Minibinder variants against a bacterial DUF4326 domain-containing protein

The target is a bacterial DUF4326 domain-containing protein: MSRDEVKPETESPRRIQLKRTKGWKMPPNTVKVTRPGKWGNQFKVGDKFLMVDDDGARLKEYVCASDAEAVYCYKNYINSQFGMDLLDDAQKELRGKNLACWCRPGAPCHADVLLEIANADDTP

The starting minibinder is: QKWNPIMKKKRKPPKGTVEMRIERFIFYLKVIKLLIELLKKKEKEDPEMAKEIAGQIIYLIKEAIKDLTFILKNQ

Folding the sequences together gives this model.
Amino acid sequence: MSRDEVKPETESPRRIQLKRTKGWKMPPNTVKVTRPGKWGNQFKVGDKFLMVDDDGARLKEYVCASDAEAVYCYKNYINSQFGMDLLDDAQKELRGKNLACWCRPGAPCHADVLLEIANADDTP
Amino acid sequence: QKWNPIMKKKRKPPKGTVEMRIERFIFYLKVIKLLIELLKKKEKEDPEMAKEIAGQIIYLIKEAIKDLTFILKNQ
């Protein structure tokens, strides 16, 4: 492992936790990815909806049981035919930007999915 | 086998190449067929779910028309 050869994360876009404390301000070069908004995760714990396989051959009912599952649904959606326009927009509009959401550091968050998609060719 | 949520939400006009839109148009038709089959099964058993399915069908038809229009204009 060559940890010393790689510059620390200070140069990479990152996830930022929104705060409600007095005086807190959004850092520069940061986009809010919360609901209600274009970048919000529409899949919520407790939601029931239909899913279709990649071939368009089968349907199934799905119940979203956790935050991790909500992020799983989001990841599959944005990478599917249904989410093609949103994926394109993420690559054009979010590249190189920090993404702000309410999720605690380390908690499952769709912002991580957007960071990966927006910065896919981010090789230092 | 990957499973993808179906969304009923307004989106920006579709982007991408003619080839990508042809592929998505075909996929939309496949999904519409599945939803129509499910609608027929549910309309007596679960009228509220049937209304949800019908809305999803309408949404996908509208999206498919946008892709077809783009394909015809950019052949």

All structures here are computed, and each outcome is judged from the modelled interface rather than measured.

The first variant carries L38Q, in the binder's first helix, where Leu38 rests against the target's Leu50 and Leu59. It is a poorer predicted binder than the start, which remains the baseline. No reliable pose emerges, but a polar amide probably makes a poor partner for those leucines.

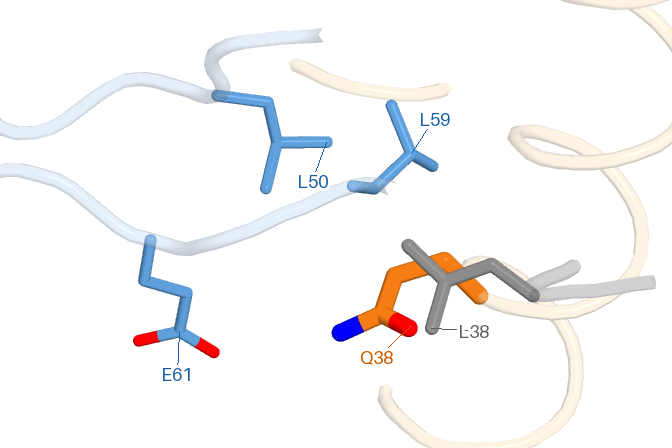
L38Q, with the old side chain in gray, the new one in orange, and target Leu50, Leu59 and Glu61 in blue. The close-ups each come from a single predicted structure, whose polar contacts are dashed; the text goes by what most predictions agree on, which may be fewer bonds.

K15F changes a binder loop lysine that forms a salt bridge with target Asp89, hydrogen-bonds through its backbone to Asp85 and lies near Lys92. The mutation is predicted to stabilize the complex and joins the baseline. Phe15 only grazes target Asp88 and Lys92, so relief of repulsion between the lysines may matter more than new packing.

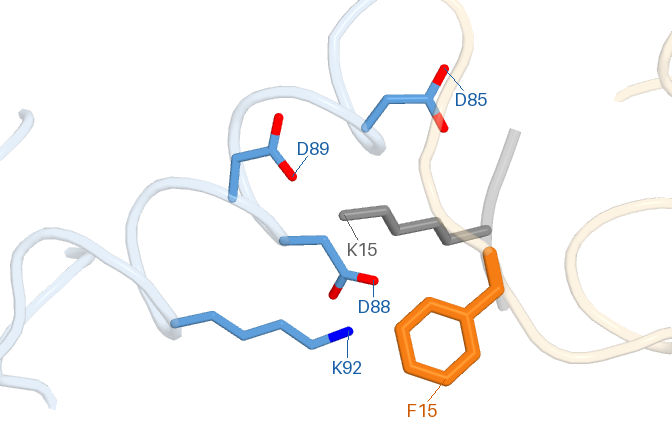
K15F beside target Asp85, Asp88, Asp89 and Lys92.

In the binder's short strand, P5F replaces a proline nestled among target Phe43, Phe49, Met51, Cys73, Asn76 and Tyr77. The result is a poorer predicted binder. The pose shifts, leaving Phe5 against target Phe43, Leu50 and Met51, and binder Lys2 loses its backbone pairing with target Asp54. The larger ring probably cannot fit where proline sits.

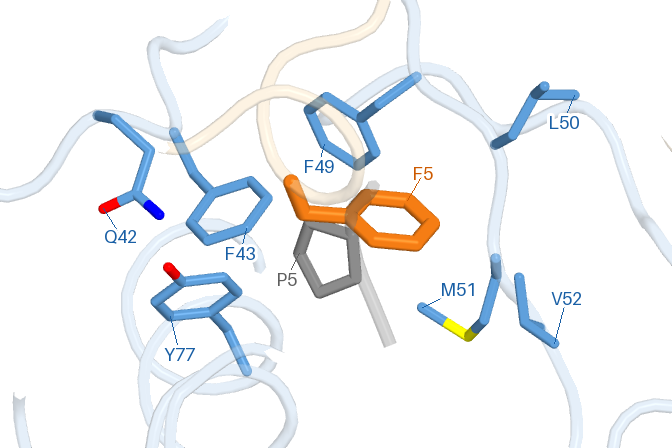
P5F, with the old binder laid onto the new pose, near target Phe43, Leu50 and Met51.

P5L puts leucine in place of the same proline, in its largely hydrophobic pocket. This is predicted to destabilize the complex. The binder moves, Leu5 finds no lasting partner, and binder Lys2 again lets go of target Asp54 and Asn76. Hydrophobicity alone seems unable to replace proline's compact shape and constrained backbone.

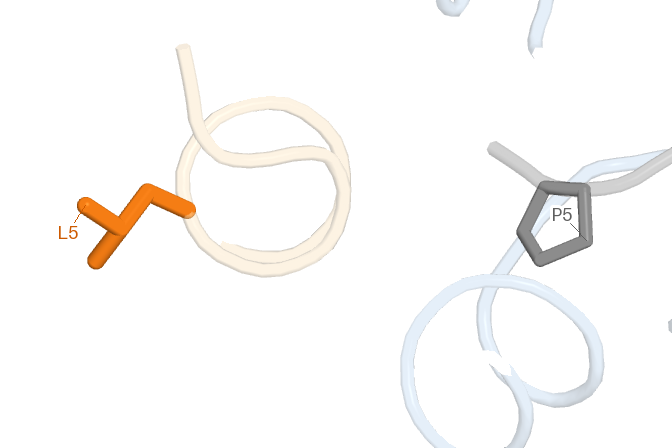
P5L, with the old binder laid onto the new pose and no target residue close enough to draw.

K30L alters a lysine in the binder's first helix that leans on target Gly56. The variant is a poorer predicted binder than the baseline. Leu30 meets the same glycine, so the contacts do not explain the difference.

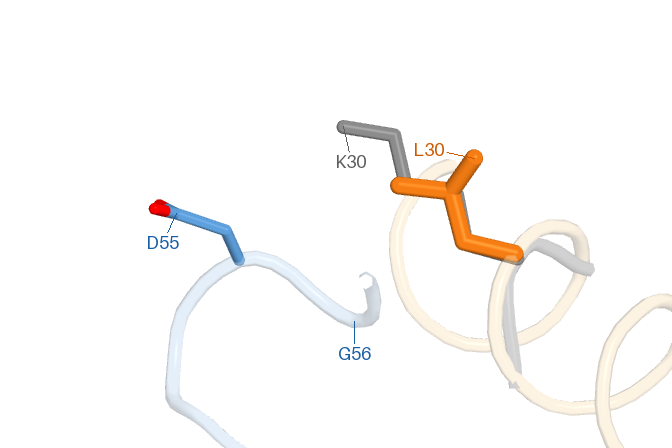
K30L beside target Asp55 and Gly56.

W3I and P14K come together. In the binder's strand, Trp3 lies against target Met51, Val52, Asp53, Arg58, Leu59 and Lys60, and its backbone hydrogen-bonds to Asn76; in the binder's loop, Pro14 touches target Asp89. The pair is predicted to destabilize the complex. In the shifted pose, Ile3 has no persistent contact and Lys14 just brushes target Pro124. Losing the broad indole surface is a plausible cause, though neither mutation is tested alone.

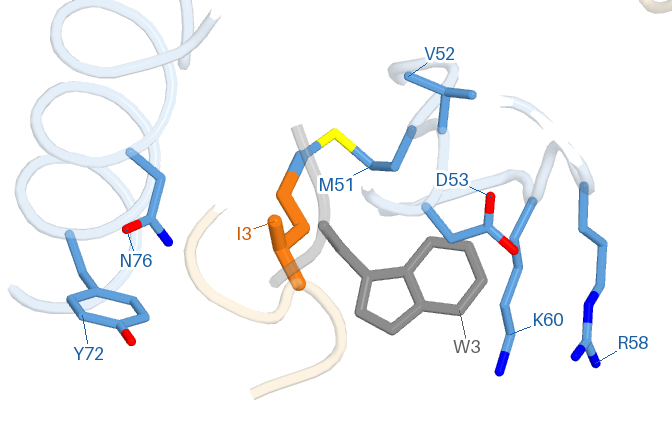
W3I among target Met51, Val52, Asp53, Arg58, Lys60 and Asn76.

K9R exchanges a binder loop lysine that, in the current baseline, forms a salt bridge with target Asp85. This gives a better predicted binder, and the mutation is kept. Arg9 hydrogen-bonds to target Tyr77 and lies against both it and Leu86, while binder Arg11 takes up the pairing with target Asp85. The flat guanidinium group probably helps by combining hydrogen bonding with packing.

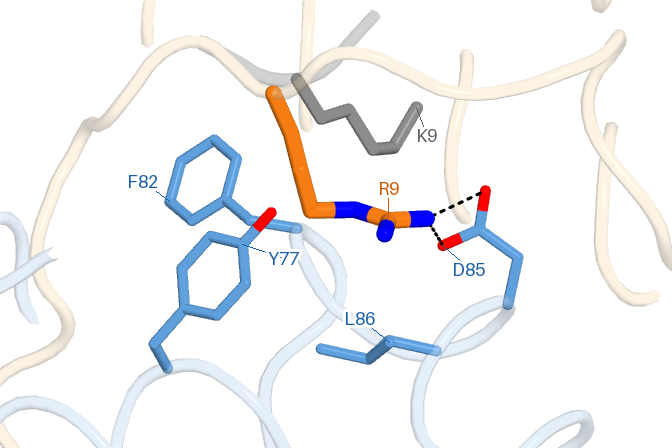
K9R with target Tyr77, Phe82, Asp85 and Leu86.

The next variant combines M7S and R11G in the same loop. Binder Met7 contacts target Gln42, Phe43, Phe49 and Tyr77, and binder Arg11 holds the salt bridge to target Asp85. Together the mutations are predicted to stabilize the complex greatly, and both enter the baseline. Ser7 hydrogen-bonds to target Gln42 while staying against Phe43 and Tyr77, and Gly11 makes only glancing contact with target Leu86 and Asp89. Their neighbours gain hydrogen bonds too: the backbone of binder Lys8 to target Tyr77, and binder Lys10 to the backbone of target Lys38 and Gly40. Less bulk and more flexibility may let the loop settle closer, but the credit cannot be divided between the mutations.

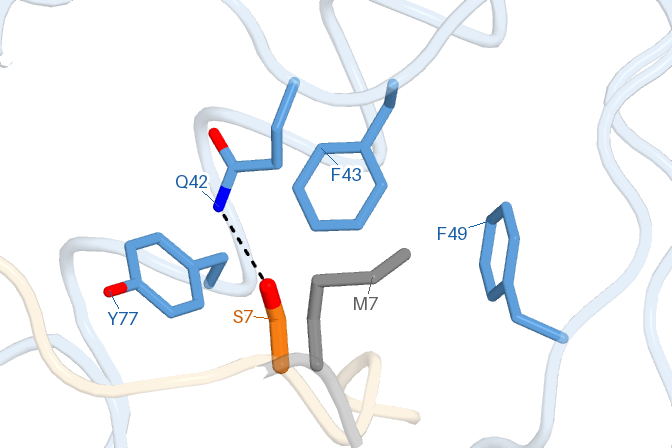
M7S with target Gln42, Phe43, Phe49 and Tyr77.

E23R reverses the charge of a glutamate in the binder's first helix that scarcely reaches target Gln81. Predicted binding is essentially unchanged, and the baseline stays. Arg23 makes the same marginal contact, which suggests that the position is too peripheral for its charge to matter.

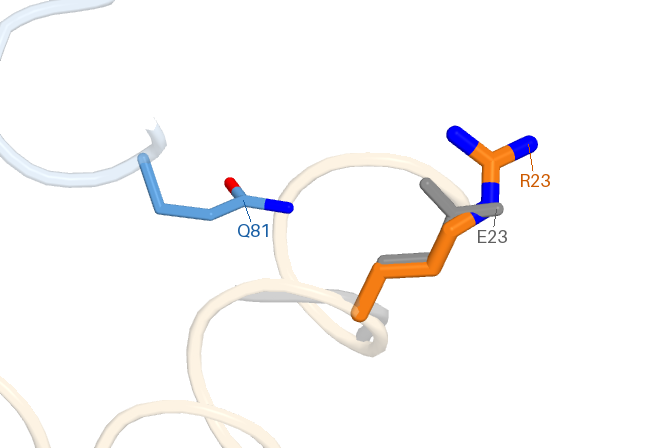
E23R near target Gln81.

Further along that helix, Y28L replaces a tyrosine that sits against target Phe82. The variant is neither a better nor a poorer predicted binder, and it is not kept. Leu28 still meets that phenylalanine, while contacts along the binder's strand and loop rearrange with both gains and losses. An aliphatic side chain apparently serves about as well as an aromatic one here.

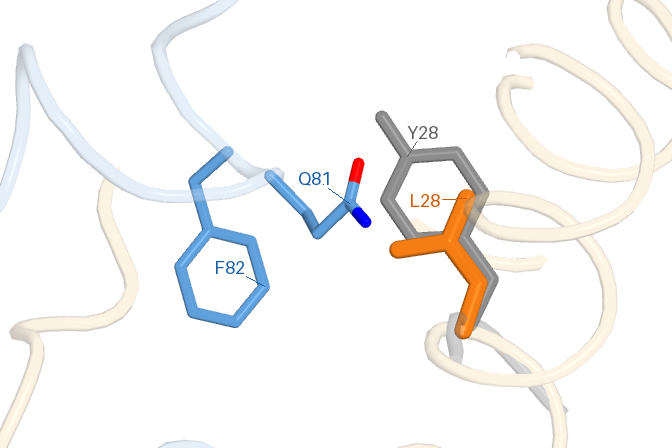
Y28L beside target Gln81 and Phe82.

K30L returns on the updated baseline, where binder Lys30 still touches target Gly56. This time the predicted stability of the complex is about the same, and lysine stays. Leu30 again preserves the glycine contact, leaving no clear structural reason why the two backgrounds respond differently.

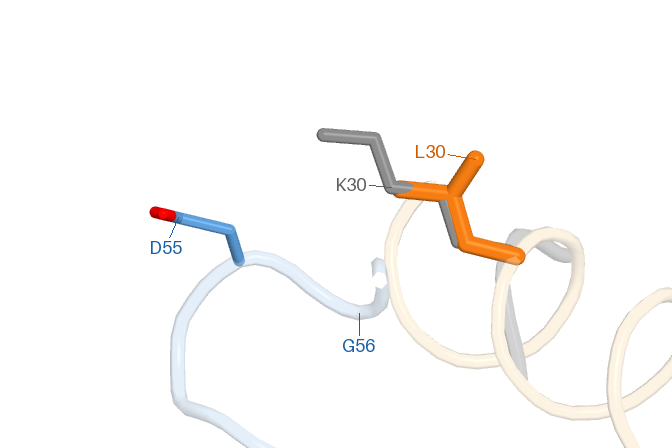
K30L with target Asp55 and Gly56.

R24M changes an arginine in the binder's first helix that lies along target Gln81 and Met84 and forms a salt bridge with Asp85. The variant is a far poorer predicted binder. Met24 retains only the contact with target Met84, and binder Lys10 loses its hydrogen bonds to the backbone of target Lys38 and Gly40. Methionine offers length without charge, so the salt bridge probably anchors the helix and may also help position the loop.

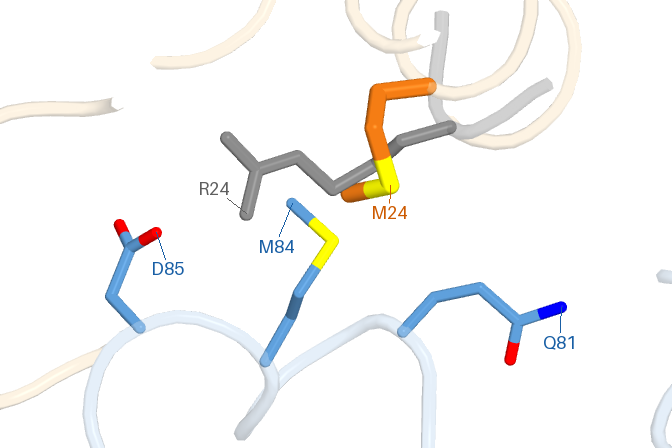
R24M with target Gln81, Met84 and Asp85.

P5L is now tried on this baseline, where binder Pro5 occupies the same pocket around target Phe43, Phe49 and Tyr77. It is predicted to destabilize the complex severely. Leu5 ends up against target Leu50 and Phe82 as the pose shifts, and binder Lys2 loses its backbone bond to target Asp54. As with the earlier replacements, the strand seems to need proline to stay in place.

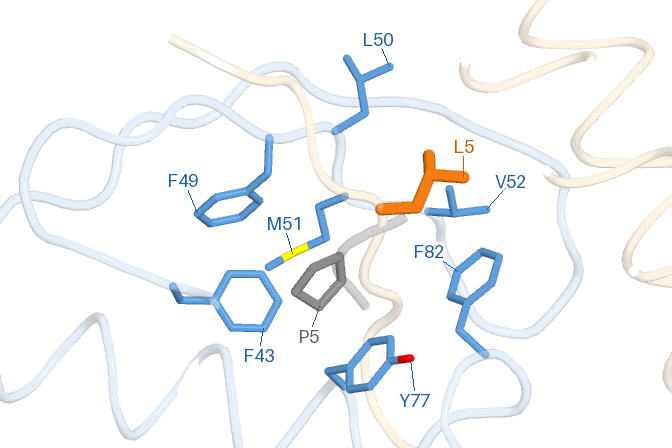
P5L among target Phe43, Phe49, Leu50, Tyr77 and Phe82.

W3L and P5Y together alter the binder's strand, replacing the tryptophan that spans target Met51 to Asp53 and Arg58 to Lys60, and the proline in the pocket. A much poorer predicted binder results. Leu3 touches target Leu50, and Tyr5 lies against target Leu50, Val52 and Phe82. Binder Asn4, normally paired with the backbone of target Val52, now bonds to that of Leu50. The strand appears to slip out of register, though each mutation's share is unknown.

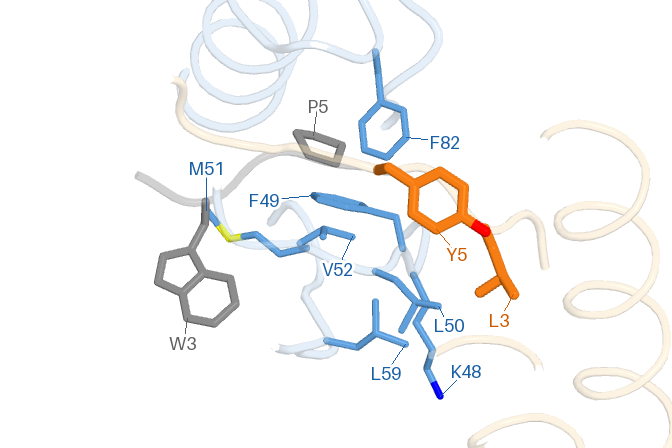
W3L and P5Y with target Phe49, Leu50, Met51, Val52 and Phe82.

K10W replaces a well-connected binder loop residue. Lys10 hydrogen-bonds to target Gln42 and the backbone of Lys38 and Gly40, while its own backbone bonds to target Tyr77 and Leu86. The mutation is predicted to destabilize the complex strongly. Trp10 rests against target Gly37, Lys38 and Leu86 but makes none of those hydrogen bonds. A rigid indole probably cannot mimic a flexible ammonium tip that donates to several acceptors at once.

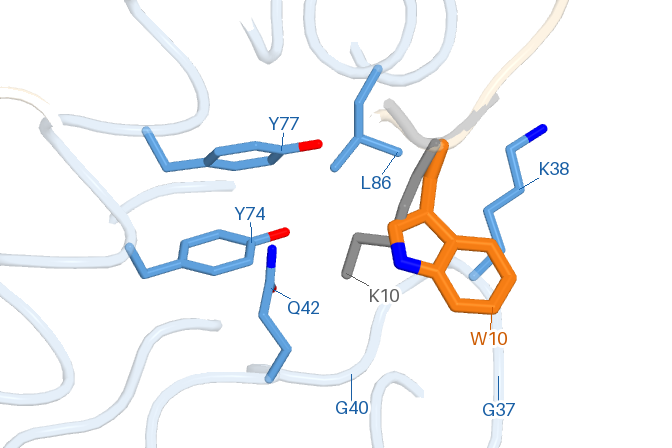
K10W among target Gly37, Lys38, Gly40, Gln42, Tyr77 and Leu86.

K42E reverses a charge near the end of the binder's first helix, where Lys42 forms a salt bridge with target Glu61. This variant is a far poorer predicted binder. Glu42 has no stable contact with the target, most likely because an attraction has become a repulsion.

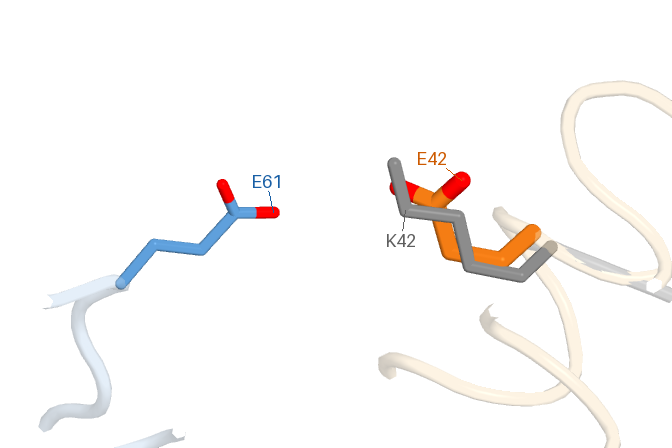
K42E near target Glu61.

The best design overall carries M7S, K9R, R11G and K15F, and is a far better predicted binder than the start, with a confidently modelled interface. Its sequence is: QKWNPISKRKGKPPFGTVEMRIERFIFYLKVIKLLIELLKKKEKEDPEMAKEIAGQIIYLIKEAIKDLTFILKNQ

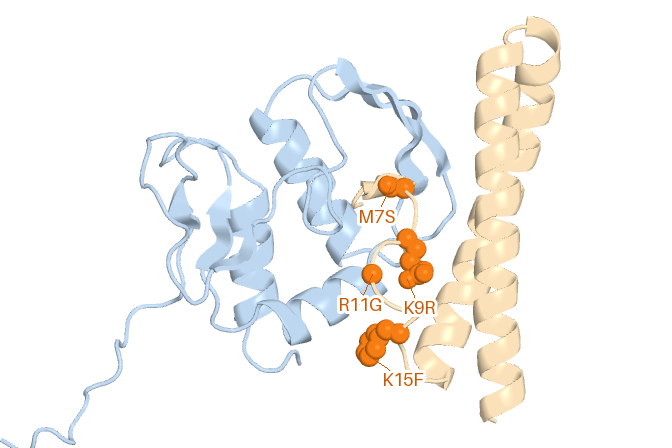
The whole final complex, with the target in pale blue, the binder in pale orange, and side chains that differ from the start as orange spheres.

Against this target, the predictions favor an N-terminal binder segment whose backbone pairs with target Leu50, Val52 and Asp54, with a compact proline at position 5 and probably a broad tryptophan at position 3. In the binder's loop, they favor lysine at 10 for its hydrogen bonds, the small serine and glycine together at 7 and 11, and phenylalanine over lysine at 15. Arginine is preferred at 9, where it ends up paired with target Asp85.

Along the binder's first helix, they favor positive side chains at 24 and 42, facing target Asp85 and Glu61, and a hydrophobic leucine at 38 against target Leu50 and Leu59. Binder positions 23 and 28 tolerate the replacements tried, while leucine at 30 brings no benefit. The changes to avoid are larger residues at 5, a bulky aromatic at 10, a polar group at 38, and removal or reversal of the charges at 24 and 42.